The target was a protein-tyrosine-phosphatase from Bacteroidota, possibly a single domain of a larger protein. Its binding site spanned helices, strands and loops, where leucine and isoleucine side chains lay among lysines and acidic residues.

Target sequence: MKILMVCLGNICRSPLAEGIMQHLSDEQGLNWTVDSAGTGSWHVGEGPDKRSVRAARNHGIDISKQVCRQFKTKDFDRFDHIFVMDKNNLSDVLNMARDDDDAQKVKLLLGDKVVPDPYYDDNQFEPVFELIEGGCKDIIKELKNLTQPSPKERT

The binder was a nanobody, numbered here sequentially along the chain.

Starting sequence: EVQLLESGGGEVQPGGSLRLSCAASGFTIGQSFMSWYRQAPGKQREWVSEIFNDNSTAYAESVKGRFTISRDNAKNTLYLQMSSLRAEDTAVYYCAKIDYSPWLKNTFHWGQGTLVTVKP

Folding the sequences together gives this model.
């Protein structure tokens, strides 16, 4: 499964979401590919915000090697699911959708809630990490609830 | 059974206004993610606006400030108020109920569409 995490700048929220989901996928042996991108271009080529790096490191997750990139229309072809952090991100990504097949891949990470942008408030990075982690765990749990472990006959 | 019935389309002059309605049955509109899409002749269907189950809204850049999505939970009806209409707004407008899925493509339940024509 190929998953893309999208926020505005690709330095605060979507790097955390990429790192967290990749970590959870690895822990559970799911073998998913997780990436991230931004709807804006201001930080292309930069690493994640040091405050996000610190928040992730405090939870045993290393995001420091990620490189900011801009979301592109061809990302609709590369990924099975596109999770956005807030409603502005949703609007920006849907504006780039070429058809309703592209649009069908896009959803808020938290369902009916948003991940606030922590950029202007140093105190928001740990709460944002926890929100994103909760969203990622809920997504994985919901998948497990929908796909019962098959008691399939042994070969 | 989910059913969506659009109405309110018609011909208008540039700069004019229309209100589209979408009567819903088989589900509660106020607890759902509802959206408007449109399809111009020879084009793919494109997103216009969405209203979330908490009543917050999002709009395509091409319609921001001109279109307003809303709903009336008592009538189980979705609305699109369109103003300052332009020739490029000519399209069939579709109401949609969206069932978001974490691991599958989202499921869209479409109405039949209503035609809006903005005269040149």
């Amino acid at each position: 499964m190929k998953i893309l995490m999208v926020c505005l700048g690709n330095i605060c929220r979507s790097p955390l979401a990429e790192g967290i989901m990749q970590h959870l996928s690895d822990e559970q042996g799911l073998n998913w590919t997780v990436d991230s991108a931004g709807t804006g271009s201001w930080h292309v080529g930069e690493g994640p915000d040091k405050r996000s790096v610190r928040a992730a490191r405090n939870h045993g997750i290393d995001i420091s090697k990620q490189v900011c990139r801009q979301f592109k229309t061809k990302d609709f072809d590369r990924f099975d699911h596109i999770f956005v952090m807030d409603k502005n991100n949703l609007s920006d990504v849907l504006n780039m959708a070429r058809d309703d097949d592209d649009a069908q891949k896009v959803k808020l990470l938290l369902g009916d809630k948003v991940v606030p942008d922590p950029y202007y408030d140093d105190n928001q990075f740990e709460p944002v990490f926890e929100l994103i982690e909760g969203g990622c765990k809920d997504i994985i749990k919901e998948l497990k609830n929908l796909t019962q472990p098959s008691p399939k006959e042994r070969t | 059974e989910v059913q969506l019935l659009e109405s309110g389309g018609g011909e208008v002059q540039p700069g004019g206004s229309l209100r589209l309605s979408c009567a819903a049955s088989g589900f509660t509109i106020g607890q759902s993610f509802m959206s408007w899409y449109r399809q111009a002749p020879g084009k793919q269907r494109e997103w216009v606006s969405e209203i979330f189950n908490d009543n917050s809204t999002a709009y395509a850049e091409s319609v921001k400030g001109r279109f307003t999505i809303s709903r009336d939970n008592a009538k189980n009806t979705l609305y699109l108020q369109m103003s300052s209409l332009r020739a490029e707004d000519t399209a069939v407008y579709y109401c949609a109920k969206i069932d978001y899925s974490p691991w599958l493509k989202n499921t869209f339940h479409w109405g039949q569409g209503t035609l809006v024509t903005v005269k040149p």

The nanobody's CDR2 loop met the target around Lys87, its framework covered Ser91 to Ala103, and CDR3 reached from Gln104 and Lys107 to the helix bearing Ile139 and Glu142. All structures were computer models, and the effects on binding were predicted from them rather than measured. Each mutant was compared with its parent sequence, the best design up to that point.

## Mutant 1: D54N

D54N was predicted to diminish binding greatly. Asp54 in CDR2 had formed a salt bridge with target Lys87, and the mutant could not be placed reliably on the target. Asparagine has a similar shape but is neutral, which suggested that the charge mattered.

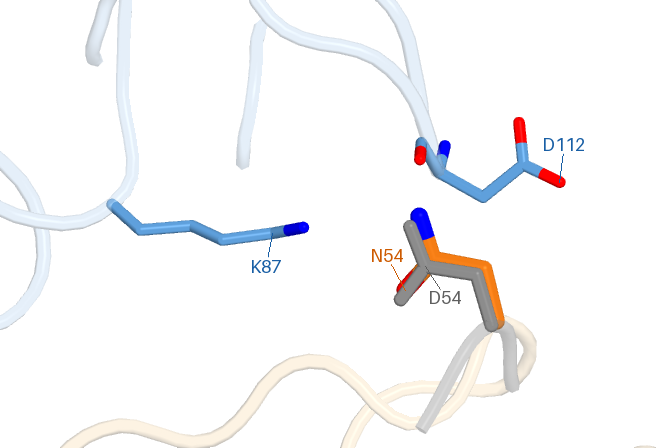
D54N is shown with the old side chain in gray, the new one in orange, and target Lys87 and Asp112 in blue. Dashes in these pictures mark polar contacts in a single prediction; the description keeps to bonds found in a majority of the models.

## Mutant 2: P102S

With P102S the modelled interface improved, and this became the parent sequence. Pro102 in CDR3 had rested against target Ile139 and Glu142, whereas serine only grazed Lys107 and Glu142. Elsewhere, binder Phe33 gained contact with target Leu108, and binder Tyr37 and Arg45 made new contacts with target Asp100, although Asn106 lost a hydrogen bond to target Gln104. Removing the rigid proline ring may have let the binder settle differently.

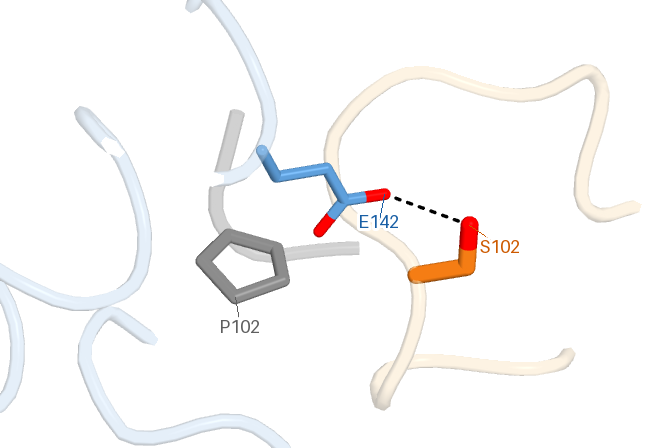
P102S is shown beside target Glu142.

## Mutant 3: Y100V

Computed binding went down sharply with Y100V. Tyr100 in CDR3 had lain against target Lys107, and the mutant gave no dependable model of the complex. A short, branched valine probably could not cover the lysine's hydrocarbon stem as an aromatic ring did.

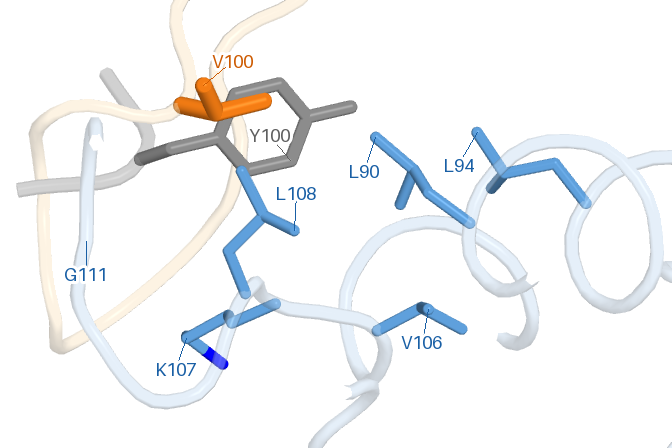
Y100V is shown among target Leu90, Leu94, Lys107 and Leu108.

## Mutant 4: F33K+Y100A+F108Q

F33K+Y100A+F108Q was a far poorer predicted binder. Phe33 in CDR1 had contacted target Leu108 and Asp112, while Tyr100 and Phe108 in CDR3 had met target Lys107 and Gln104, respectively. The mutant's placement was uncertain. Loss of aromatic surface was a plausible cause, but the blame could not be divided among the substitutions.

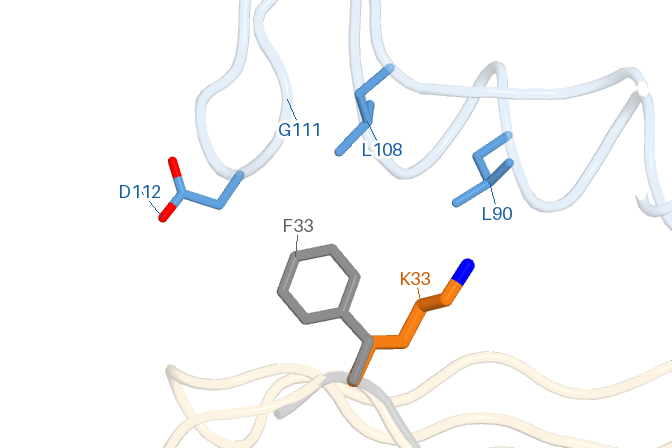
F33K is shown near target Leu90, Leu108 and Asp112.

## Mutant 5: F33Y+F52Q+N106Q

The modelled interface deteriorated severely with F33Y+F52Q+N106Q, and no trustworthy pose emerged. Phe52 in CDR2, which had covered target Lys87 and Leu90, became polar. Binder Phe33, previously against target Leu108, acquired a hydroxyl, and Asn106, at the edge of target Gln104, grew longer. Any of these changes might have disturbed the fit.

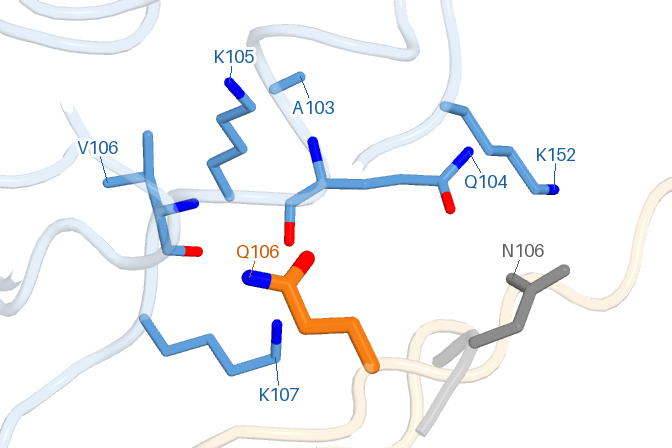
N106Q is shown alongside target Ala103 through Lys107.

## Mutant 6: N53L+Y100R+L104D

N53L+Y100R+L104D was predicted to bind more weakly. Binder position 53 still only brushed target Asp112, and Arg100 kept the contact with target Lys107. Leu104 in CDR3, however, had nestled against target Glu142, Leu143 and Leu146, and aspartate gave up that packing. A carboxylate seemed ill suited to this greasy, partly acidic patch, although it was not tested alone.

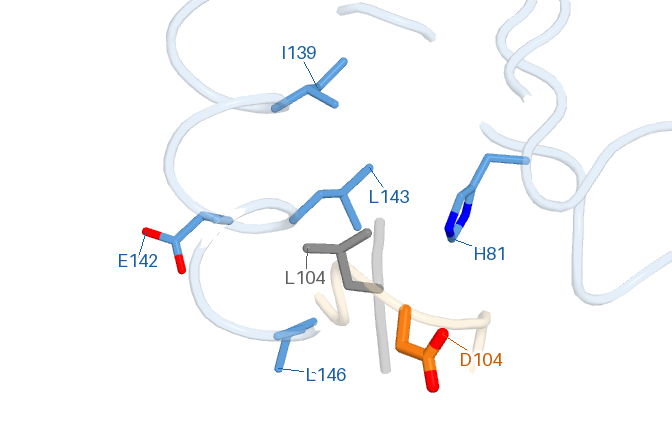
L104D is shown with target His81, Glu142, Leu143 and Leu146.

## Mutant 7: N53S+S102T+W103F

N53S+S102T+W103F lowered computed binding. Ser53 remained peripheral, while Thr102 met target Ile139 and hydrogen-bonded to Glu142. Phe103 in CDR3 stayed on those two residues but exchanged the tryptophan's other partners, target Phe83, Lys107 and Asp138, for Met1, Trp32, His81 and Leu143. Some framework contacts with target Asp100 disappeared, perhaps outweighing the gains in the loop.

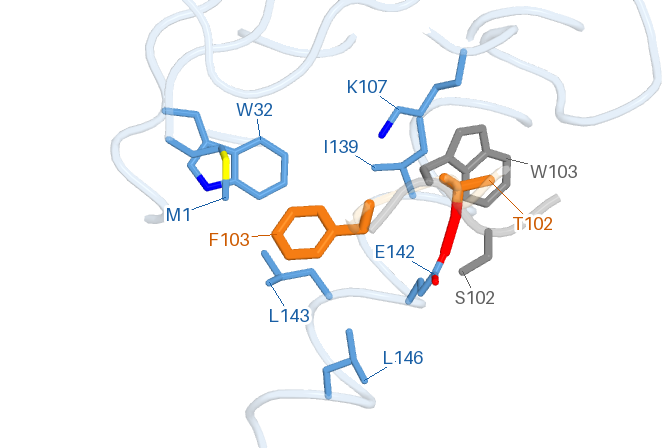
W103F and S102T are shown with target Met1, Trp32, Ile139 and Glu142.

## Mutant 8: D54E

D54E was predicted to bind much more weakly. Glutamate preserved the charge that Asp54 had offered target Lys87, yet no convincing complex was obtained. Taken with D54N, this suggested that the salt bridge depended on side-chain length as well as charge.

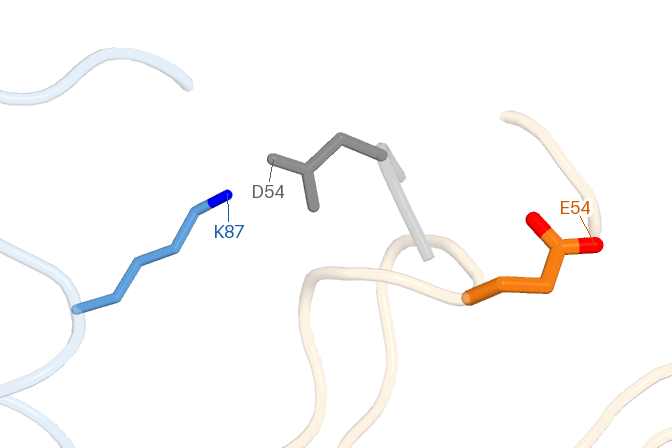
D54E is shown next to target Lys87.

## Mutant 9: S102F+N106P+F108I

Computed binding fell steeply with S102F+N106P+F108I. In the parent's CDR3, Ser102 had lightly touched target Lys107 and Glu142, while Asn106 bordered target Gln104 and Phe108 leaned on it. Proline removes a backbone hydrogen-bond donor and may have distorted the loop, but without a reliable pose the cause stayed open.

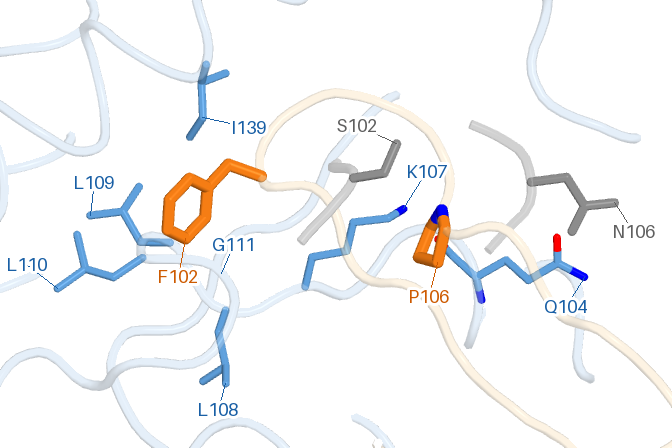
S102F and N106P are shown with target Gln104, Lys107 and Ile139.

## Mutant 10: S102T

S102T alone gave a poorer predicted binder. Serine's faint contacts with target Lys107 and Glu142 gave way to no persistent contact, while binder Trp103 picked up target Leu146. These small shifts did not clearly explain the decline.

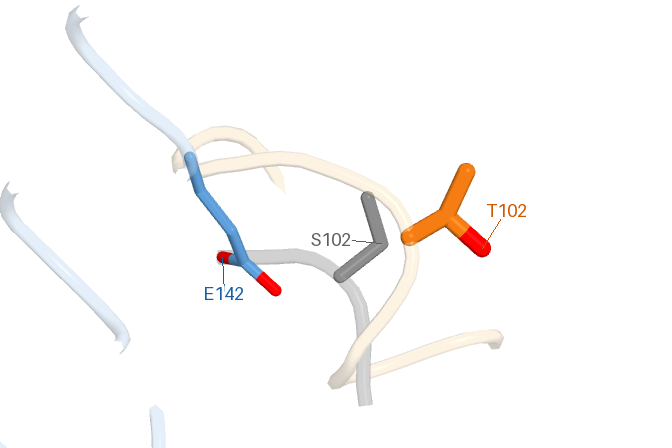
S102T is shown beside target Glu142.

## Mutant 11: W103Y+L104N+N106Y

With W103Y+L104N+N106Y the modelled interface deteriorated greatly. Tyr103 retained much of the tryptophan's packing and added hydrogen bonds to target Leu109, Gly111 and Glu142, while Tyr106 lay against target Lys107. Asn104 kept target Leu146 but lost Glu142 and Leu143. As with L104D, a polar residue at 104 was a reasonable suspect, though again it was not isolated.

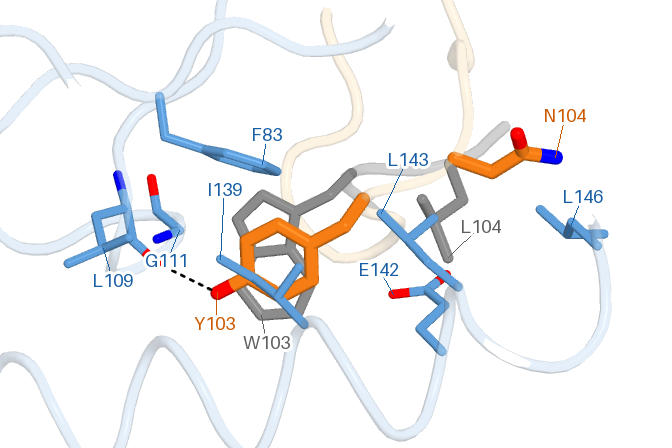
W103Y and L104N are shown with target Phe83, Leu109, Gly111, Glu142 and Leu146.

## Mutant 12: T107K

T107K was predicted to diminish binding. The binder's Thr107, in CDR3, had skimmed the target's Lys107, and the new lysine found no lasting partner. Framework Trp47 also lost contact with target Ser91. Added positive charge near a target lysine may have been unfavorable, although the contacts showed no direct repulsion.

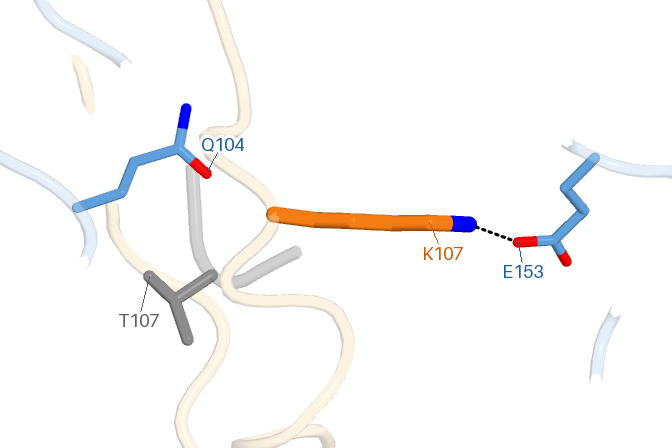
T107K is shown with target Gln104 and Glu153.

## Mutant 13: Y100F+S102R+T107P

Y100F+S102R+T107P was a much poorer predicted binder. All three original CDR3 residues had lain on or near target Lys107, and the mutant had no well-defined binding position. The effects of the lost tyrosine hydroxyl, the added charge and the constrained backbone could not be separated.

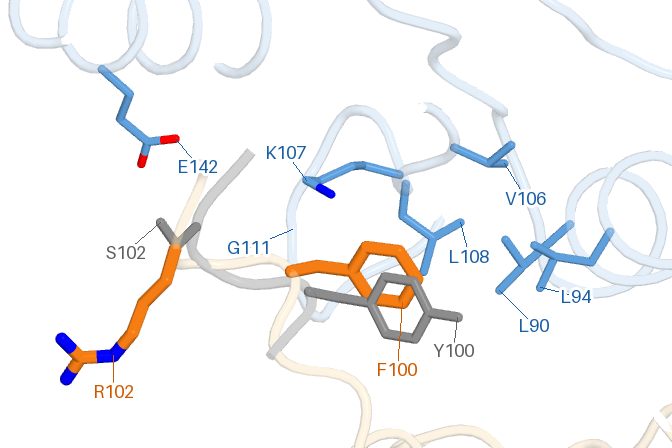
Y100F and S102R are shown with target Leu90, Lys107, Leu108 and Glu142.

## Mutant 14: S102A

Computed binding went down with S102A. Alanine kept only a glancing contact with target Glu142. The contacts with target Leu108 and Asp100 that had arrived with P102S were lost, although binder Asn106 gained hydrogen bonding to target Gln104. The serine hydroxyl therefore seemed to contribute something beyond the removal of proline.

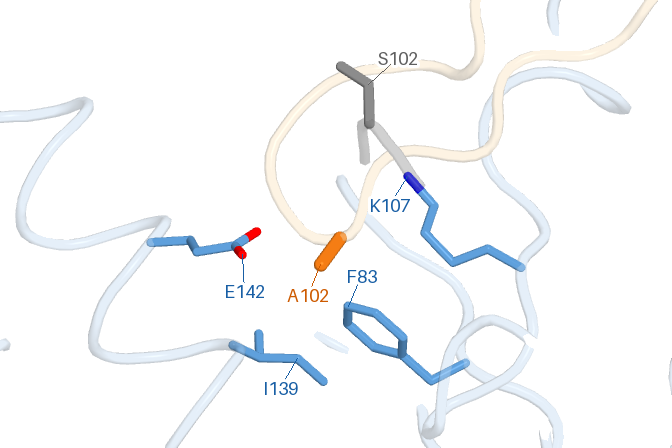
S102A is shown among target Phe83, Lys107, Ile139 and Glu142.

## Mutant 15: N55G+A58I+K105R

N55G+A58I+K105R was predicted to boost binding greatly and became the parent sequence. In CDR2, position 55 made no steady contact before or after, but where Ala58 had scarcely reached target Ser91, isoleucine packed against Lys87, Leu90 and Ser91. In CDR3, Lys105 had only grazed target Lys107. Arginine instead hydrogen-bonded to the backbone of target Asp101 and lay along target Gln104 and Lys105, despite the latter's like charge. Binder Tyr59 and Asn106 also gained backbone hydrogen bonds to target Ser91 and Gln104, respectively. Fuller hydrophobic packing and arginine's longer reach could both have helped, but no single substitution could be credited.

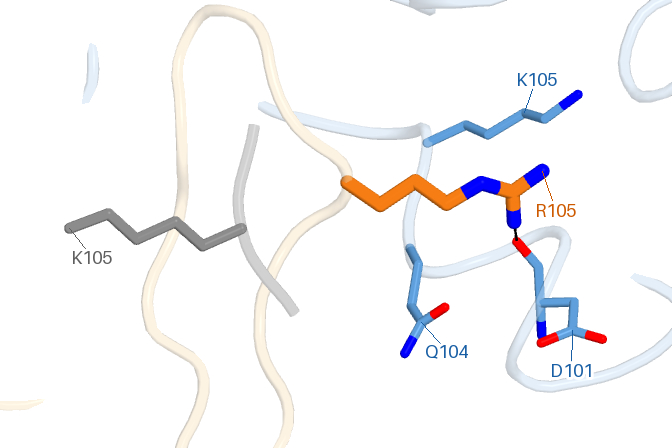
K105R is shown with target Asp101, Gln104 and Lys105.

## Mutant 16: S102Y

S102Y left computed binding about the same and was not carried forward. In the new parent sequence, Ser102 contacted target Ile139 and hydrogen-bonded to Glu142. Tyrosine lost that bond but spread over target Phe83, Gly111, Ile139 and Glu142, apparently an even exchange.

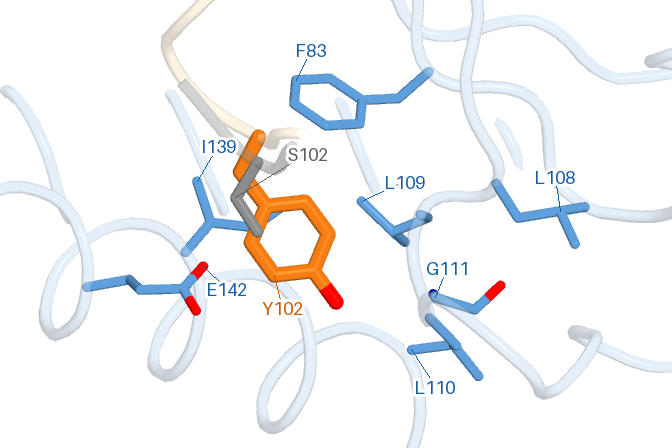
S102Y is shown with target Phe83, Gly111, Ile139 and Glu142.

## Mutant 17: Y59V

Y59V was predicted to bind more tightly and was retained. Tyr59 in CDR2 had made a backbone hydrogen bond to target Ser91, whereas valine hardly touched that residue. The contacts did not explain the gain.

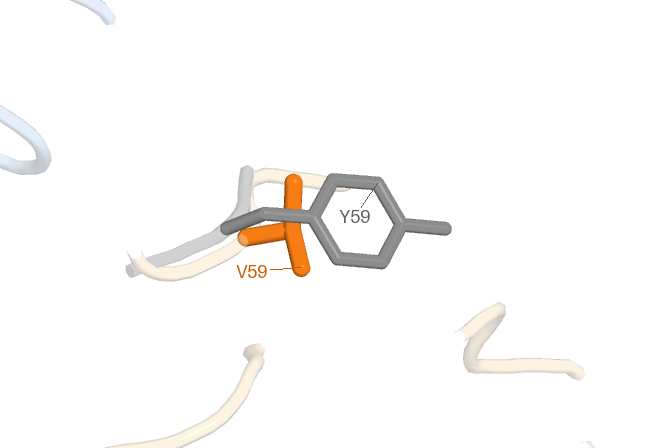
Y59V is shown with no target residue close enough to draw.

## What the predictions favored

The best design overall carried N55G+A58I+Y59V+P102S+K105R. It was a far better predicted binder than the start, with a confidently modelled interface.

Final sequence: EVQLLESGGGEVQPGGSLRLSCAASGFTIGQSFMSWYRQAPGKQREWVSEIFNDGSTIVAESVKGRFTISRDNAKNTLYLQMSSLRAEDTAVYYCAKIDYSSWLRNTFHWGQGTLVTVKP

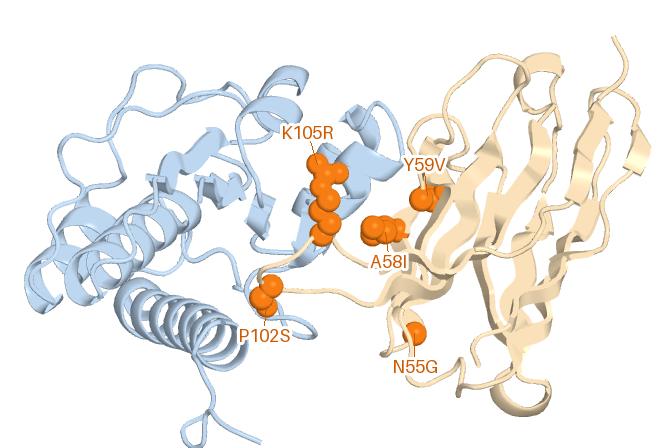
The final complex is shown with the target in pale blue, the binder in pale orange, and side chains that differ from the start as orange spheres.

Around target Lys87, Leu90 and Ser91, the predictions favored a short acidic side chain, binder Asp54, beside the hydrophobic Phe52 and Ile58. In CDR3 they favored aromatic Tyr100 against target Lys107, and large nonpolar residues, Trp103 and Leu104, near the target helix bearing Leu143. Binder Arg105 and Asn106 supplied hydrogen bonds to the target backbone, while framework Arg45 paired with target Asp100. Of these preferences, those at 54 and 100 rested on single substitutions, and the others on combined changes or contacts alone.

Position 102 followed no simple size rule: serine outperformed proline, alanine and threonine, yet tyrosine matched it in a later parent. Valine was preferred to tyrosine at 59. The predictions argued against neutralizing or lengthening Asp54, shrinking Tyr100 or placing lysine at binder position 107, and more tentatively against stripping other aromatic rings, making Leu104 polar or introducing proline into CDR3.